The target is the bacterial small ribosomal subunit protein bS20.

Target sequence: MPNTKSAKKRARQAEKRRIRNRSIRSYTKTMVKKVIKGVDEGIPREELEARIRDAVKAIDKAVSKGVYHRNEGARRKSRLMAYVNKHYKPGEEAA

Starting minibinder sequence: MEKYLRLLERLGKLPEGREIARALREYIRELERVKSLEEFRRAWKKYFKYLKRATKDLDKEFARRVRYLFGGINNVFFDKLKARLARRNQ

The two are predicted to dock like this:
């Protein structure tokens, strides 16, 4: 059985990791939301592209930190770009 | 810009689009006068808020067409403003 000092160390490290992971997930969700809102609000393409870069960077960081599995990161990026491609159509009409 | 003026004319012929088309013409007139990115964003936020309310209970497809028209106007004037500011700040 691990001694009391070893168990206390693991508990502190687990809590620190849990807080970090929650922060990374929250930030990533925020960055993705900013892209979605930008699409819905009709922001200029240049500004939308900057938000997309920030969201992709946040997702990739979450994968690098082990918060998301690699497959989850890829799925989230794919869904984000699918939303953008489907809904960001400035100036388009039903022809 | 002629494309968007034509789209606004068609929108204004629809009963549910008449007031929205008038508001978007006012938006274009306001955008013609903006001198900074801050003024651009202020106008954009004001009219987006209006459009959200005005299309809230309308047909989803119609609201989407309005949103695309709004986005097109925004891109045209954002590009014009950025180009003008680049020349002024040299």

All structures and binding effects described here were computed, and none was measured.

The starting design served as the first template, the running best against which each variant was compared. The first variant made the binder changes F40I and R67I. F40, in helix 3, had packed against target P44, and R67, in helix 4, against target D40. The pair was predicted to be severely damaging, and no reliable binding pose emerged. Isoleucine is shorter than either original residue and may have fallen short of the target at one or both sites.

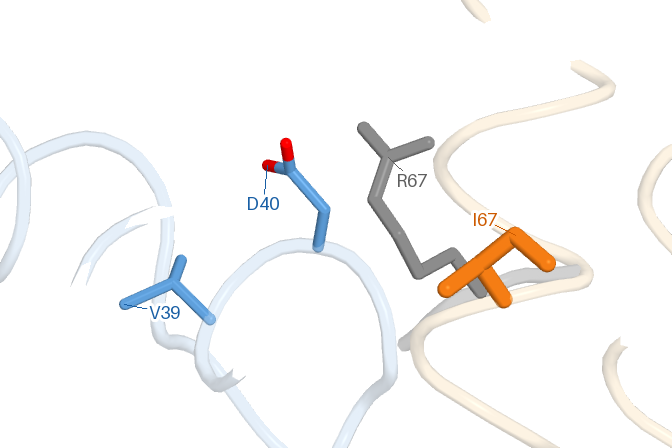
R67I overlaid on the template's pose near target V39 and D40, with the old side chain gray, the new one orange and target residues blue. The close-ups each come from a single predicted structure, whose polar contacts are dashed; the discussion ignores those that don't recur across predictions.

L7K and Y68A came next. L7, in helix 1, had rested on target E93, while Y68, in helix 4, had packed on target K89 and E92 and formed a backbone-to-backbone hydrogen bond with G91. Together they were predicted to be highly damaging. The complex could not be modelled with confidence, possibly because alanine left little side chain to support the target's C-terminal loop, although L7K may have contributed.

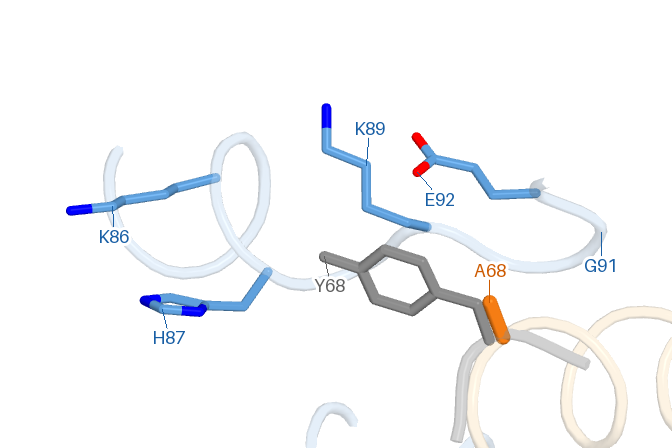
Y68A with target K86, H87, K89, G91 and E92.

Another variant paired F48L with Y68R, replacing the helix 3 ring that lay against target D40 and E41 and the tyrosine beside the C-terminal loop. This was predicted to be tolerated, with no real gain, so the template stayed. L48 kept the E41 contact, and binder K52 gained a salt bridge to that glutamate. R68 preserved the G91 backbone bond and packed on target K89 despite their like charges, suggesting that a long side chain could partly stand in for the ring.

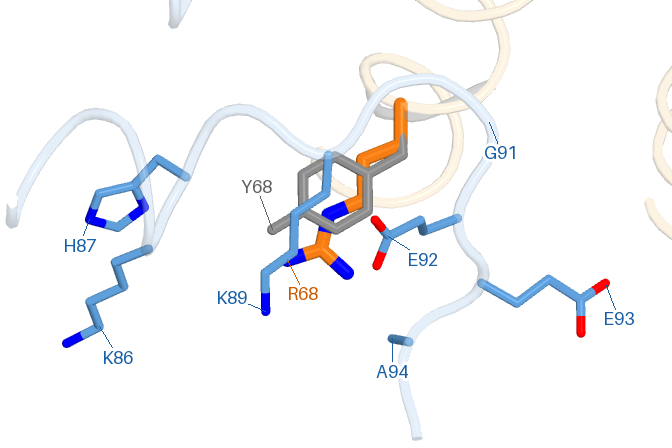
Y68R with target K89, G91, E92 and neighboring residues.

F78L and K82E altered helix 4, where F78 had covered target P44, E46 and E47, and K82 had formed a salt bridge with E46. The prediction was that they would be very damaging, with no dependable pose. A smaller side chain at 78 and a negative charge facing target E46 were both plausible causes.

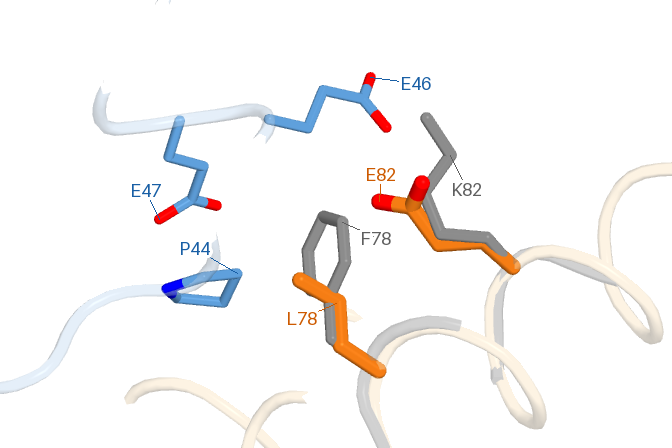
F78L and K82E overlaid on the template's pose beside target P44, E46 and E47.

W44V was combined with N74S. Binder W44, in helix 3, had packed on target E41 and I43 and hydrogen-bonded to the E41 backbone, while N74, in helix 4, had bonded to the backbone of target G42. The combination was predicted to be severely damaging and left the binder's placement uncertain. Valine has no side-chain donor and serine has less reach than asparagine, so both backbone bonds may have been lost.

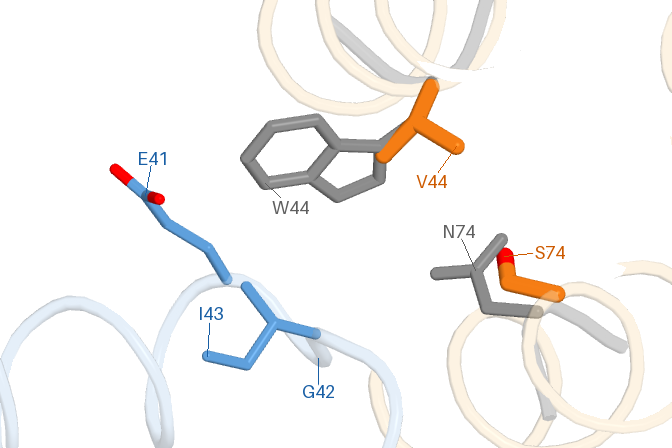
W44V and N74S overlaid on the template's pose beside target E41, G42 and I43.

F40V and R67K returned to the binder residues that touched target P44 and D40. These changes were predicted to be strongly damaging, and no credible pose was found. Keeping a positive charge at 67 was not enough to preserve the modelled complex. Suspicion fell on the loss of the F40 ring, though neither change was tested alone.

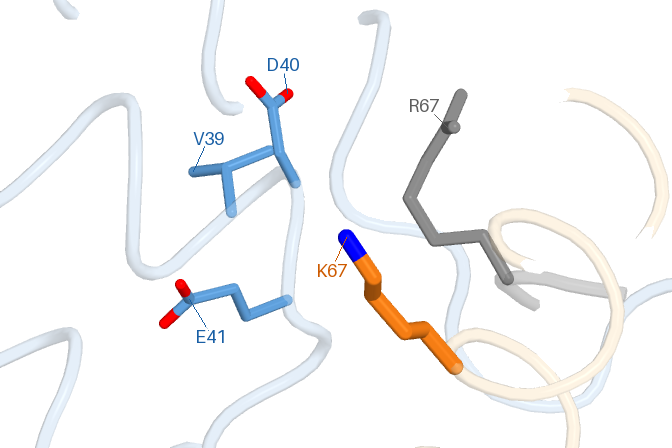
R67K with target V39, D40 and E41.

Y68F and K82H changed the tyrosine lying along target K89 and E92 and the lysine paired with target E46. The variant was predicted to be very damaging, without a trustworthy pose. Histidine is shorter than lysine and mostly uncharged at neutral pH, so it probably could not maintain the salt bridge. A role for the missing tyrosine hydroxyl could not be excluded.

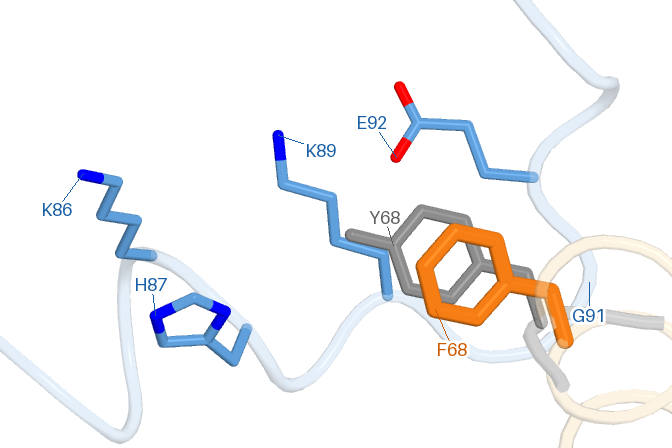
Y68F with target K86, H87, K89, G91 and E92.

F40D and Y68E put acids in place of the rings that met target P44 and the C-terminal loop. A severely damaging effect was predicted, and the binder had no well-defined position. Aspartate offers little nonpolar surface to a proline, and a glutamate at 68 may have been repelled by target E92.

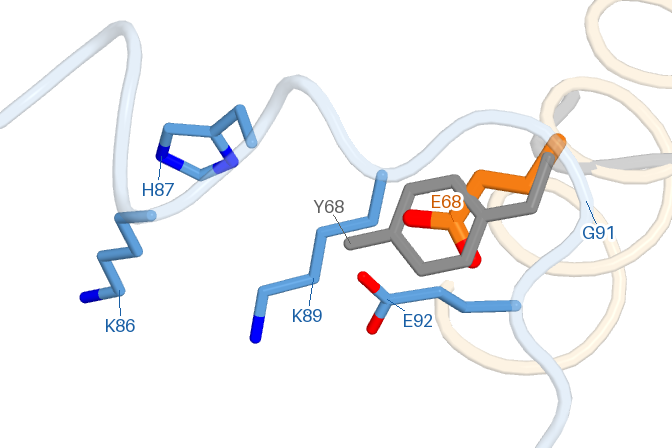
Y68E overlaid on the template's pose near target K89, G91 and E92.

G71A and F78W both enlarged side chains in helix 4. G71 had only grazed target G42 and P90, and F78 had lain across target P44, E46 and E47. The pair was predicted to be advantageous and became the template. A71 now packed on both G42 and P90, while W78 kept the phenylalanine's contacts and added a hydrogen bond to E46. The new methyl probably filled a small gap, and alanine also favors a helix more than glycine does. Tryptophan offered a broad face along with a donor suited to a carboxylate. Either change, or both, could have supplied the gain.

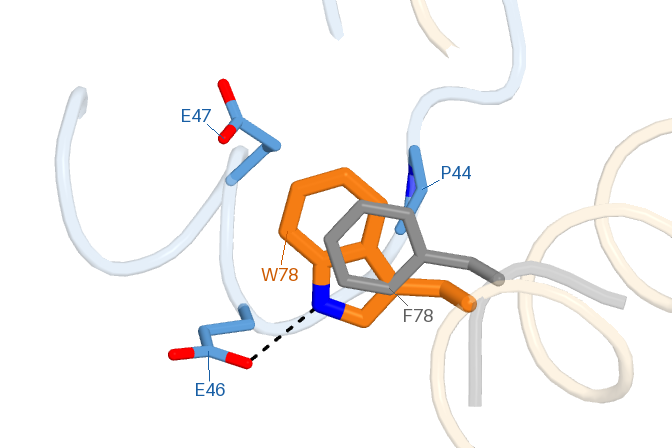
F78W with target P44, E46 and E47.

On this template, Y68V and G72S changed the tyrosine that packed on target K89 and E92 and a helix 4 glycine in faint contact with target P90 and G91. They were predicted to be damaging. V68 hardly reached K89 or E92 and lost the backbone bond to G91, although S72 formed its own bond to that backbone. Binder K3 and N75 picked up target E93 and P90, respectively, while Y4 lost G91 and F40 lost P44. The new contacts apparently did not make up for the shorter side chain at 68.

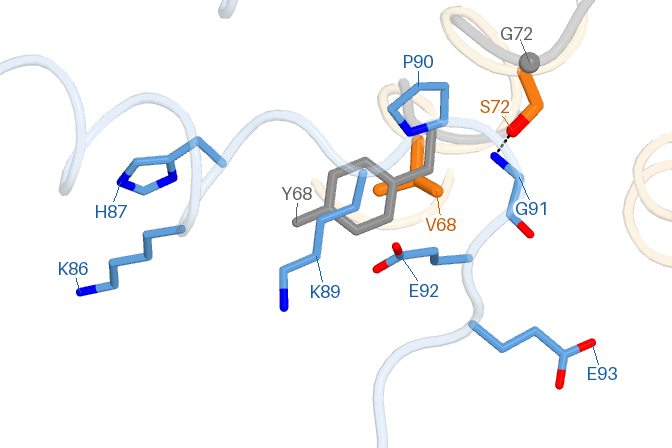
Y68V and G72S with target K89, P90, G91, E92 and nearby residues.

W78N and K82E replaced the tryptophan spanning target P44, E46 and E47 and the lysine bridging to E46. The result was predicted to be highly damaging, with no convincing pose. As with F78L and K82E, the ring and the positive charge disappeared together, so the failure implicated this patch without showing which mattered more.

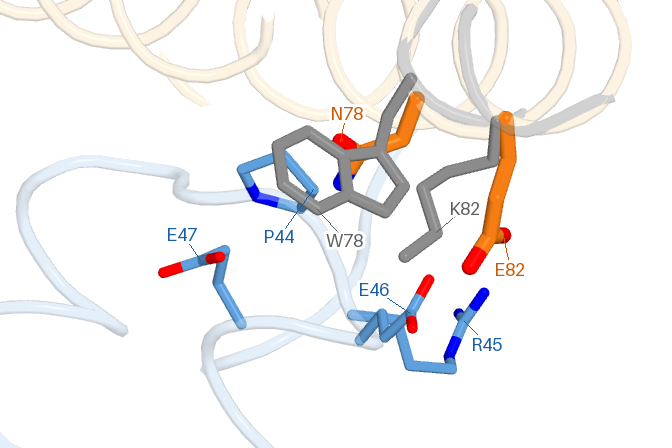
W78N and K82E overlaid on the template's pose beside target P44, R45, E46 and E47.

R65L and R67Y exchanged helix 4 arginines, the former brushing target A94 and the latter packed on target D40. This variant was predicted to be severely damaging and could not be placed reliably. Tyrosine may have been too bulky beside D40, but the template's contacts offered no clear explanation.

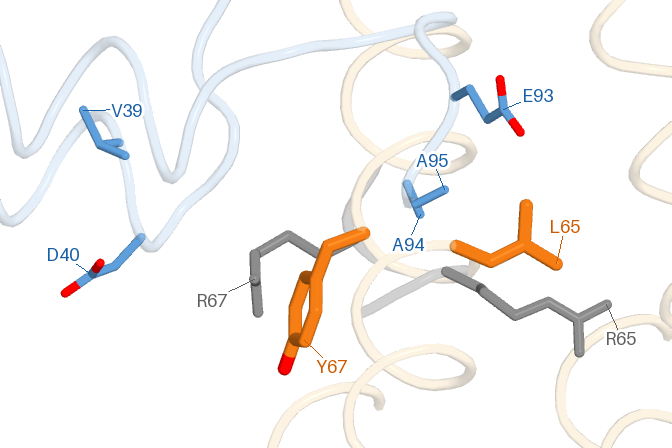
R67Y and R65L with target V39, D40, E93, A94 and A95.

K3D was tried with E61T. K3, in helix 1, had hydrogen-bonded to the backbone of target G91, whereas binder E61, in helix 4, had no stable target contact. The changes were predicted to be advantageous, and both were carried into the new template. D3 made no lasting contact and T61 only skimmed target A94. Binder R6 gained a salt bridge to target E93, while Y4 and F40 lost their packing on G91 and P44. These shifts did not clearly explain the gain, but they suggested that the K3 bond was dispensable.

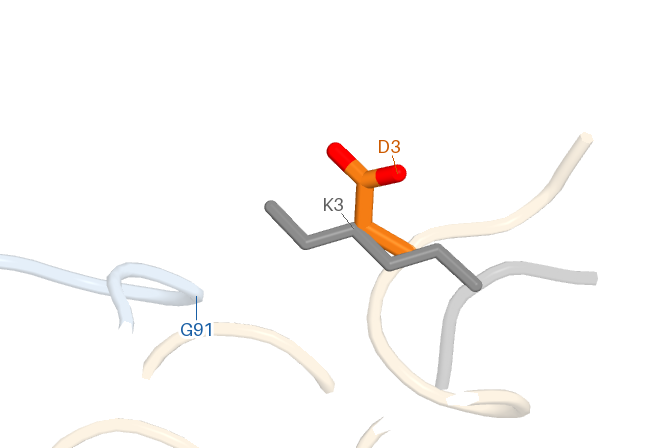
K3D with target G91.

R10A and N75K followed. R10, in helix 1, had formed a salt bridge with target E93. N75, in helix 4, had packed on target P44 and hydrogen-bonded to Y88 and the R45 backbone. Replacing both was predicted to be strongly damaging, and no secure pose remained. Alanine could not keep the salt bridge, and a long lysine probably could not reproduce the compact amide's bonds.

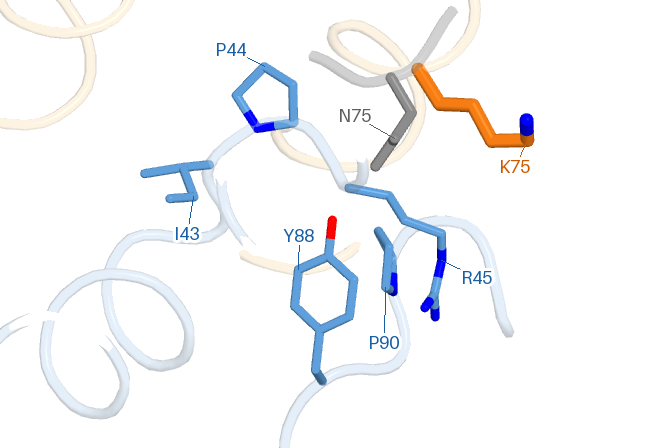
N75K with target I43, P44, R45, Y88 and P90.

F70L and N75E changed a helix 4 ring that lightly touched target E41 and the asparagine that met target P44, R45 and Y88. The prediction was again severely damaging. L70 remained marginal to E41. E75 formed a salt bridge with R45 but gave up the P44 packing and the bonds to Y88 and the R45 backbone. That trade was the likelier cause, suggesting that a charge pair was a poor substitute for asparagine's fit.

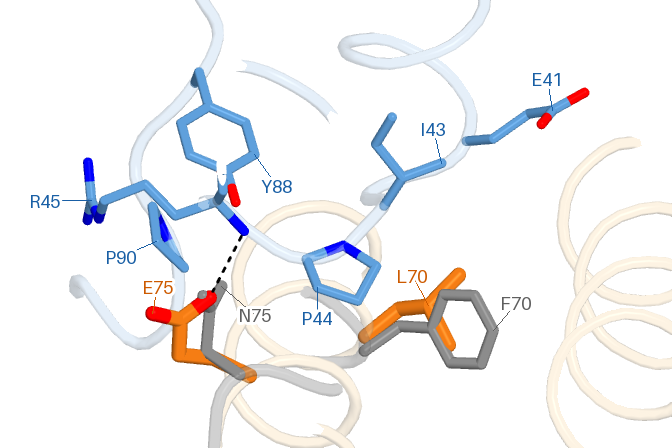
N75E and F70L with target E41, P44, R45, Y88 and nearby residues.

R6D and F48R replaced the helix 1 arginine bridging to target E93 and the ring on target D40 and E41. They were predicted to be tolerated, leaving the design about level with the template, which was kept. D6 had no persistent target contact, R48 packed on E41 without forming a salt bridge, and binder F40 regained target P44. Neither the R6 bridge nor an aromatic residue at 48 appeared essential.

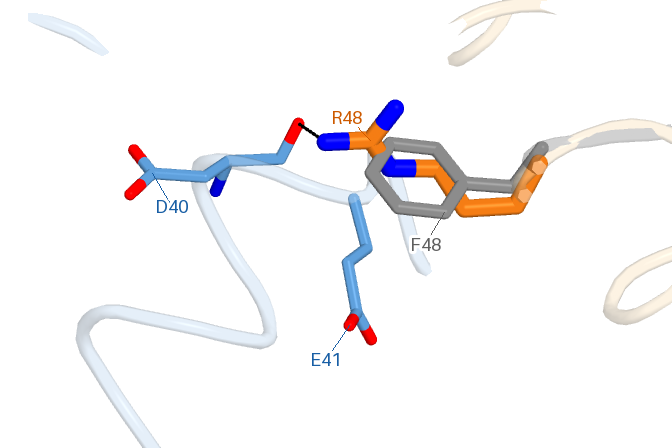
F48R with target D40 and E41.

F48K was paired with R67L. F48 had packed on target D40 and E41, while R67 by now made only glancing contact with D40. This combination was predicted to be advantageous and became the template. K48 both packed on E41 and formed a salt bridge with it, and L67 packed on D40 and E41. Binder F40 recovered target P44, while R6 lost its bridge to target E93. The new residues plausibly shared the work, with leucine covering the acids' nonpolar portions and lysine meeting the charge, though their effects were not separated.

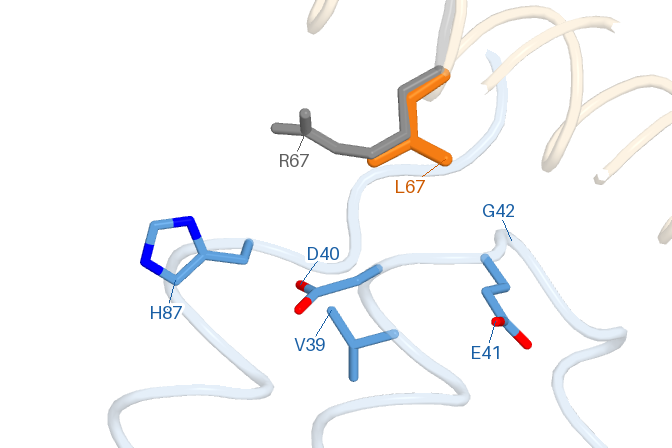
R67L with target V39, D40, E41, G42 and H87.

Y68R was then combined with N75D. Y68 had packed on target K89, E92 and A94 and bonded to G91 through its backbone, and N75 had engaged target P44, R45 and Y88. The pair was predicted to be very damaging. R68 retained the tyrosine's contacts, albeit with its charge near K89. D75 kept the R45 backbone bond but lost P44 and Y88. Because Y68R had been tolerated in an earlier variant, N75D was the stronger suspect, perhaps because aspartate lacks the amide donor and is costly to bury.

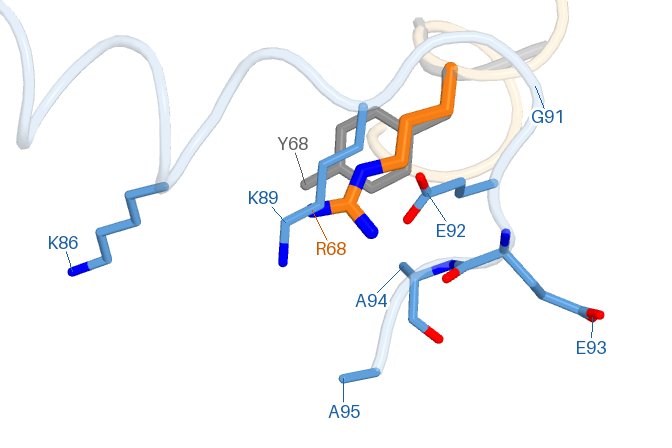
Y68R with target K89, G91, E92, A94 and neighboring residues.

The best design overall carried K3D, F48K, E61T, R67L, G71A and F78W. It was predicted to be far better than the start, and its interface was modelled with confidence.

Final sequence: MEDYLRLLERLGKLPEGREIARALREYIRELERVKSLEEFRRAWKKYKKYLKRATKDLDKTFARRVLYLFAGINNVFWDKLKARLARRNQ

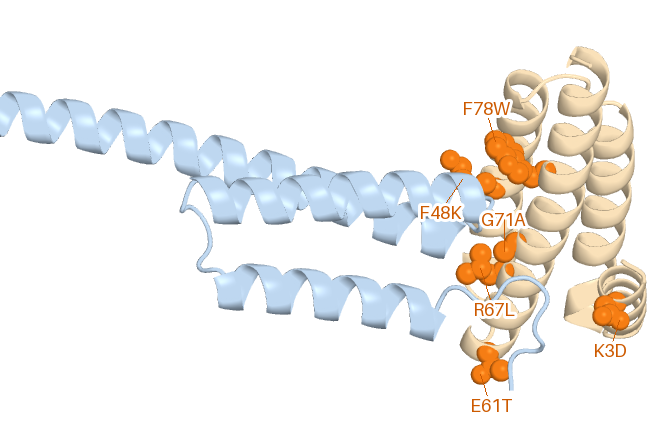
The final complex, with the target pale blue, the binder pale orange and side chains that differ from the start as orange spheres.

The predictions favor a binder whose helices 3 and 4 cover target D40 to E47 and the loop from Y88 to A94. At the center, they favor asparagine at binder position 75 for target P44, R45 and Y88, with alanine at 71 against G42 and P90, and with W44 and N74 bonding to the backbone of E41 and G42. A large aromatic residue suits position 78, especially tryptophan with its bond to E46. Position 68 appears to need reach along the C-terminal loop, as tyrosine provides, and F40 is worth keeping beside P44.

Around these, the favored design meets target acids with positive side chains: R10 for E93, R41 for E47, K48 for E41 and K82 for E46. Leucine at 67 adds packing on D40 and E41, and position 48 accepts several kinds of residue. The predictions argue against charged residues at 75, short or acidic ones at 68, smaller ones at 40, 44 or 78, and loss of the lysine at 82. Since every variant carried a pair of changes, each single-position preference remains an inference.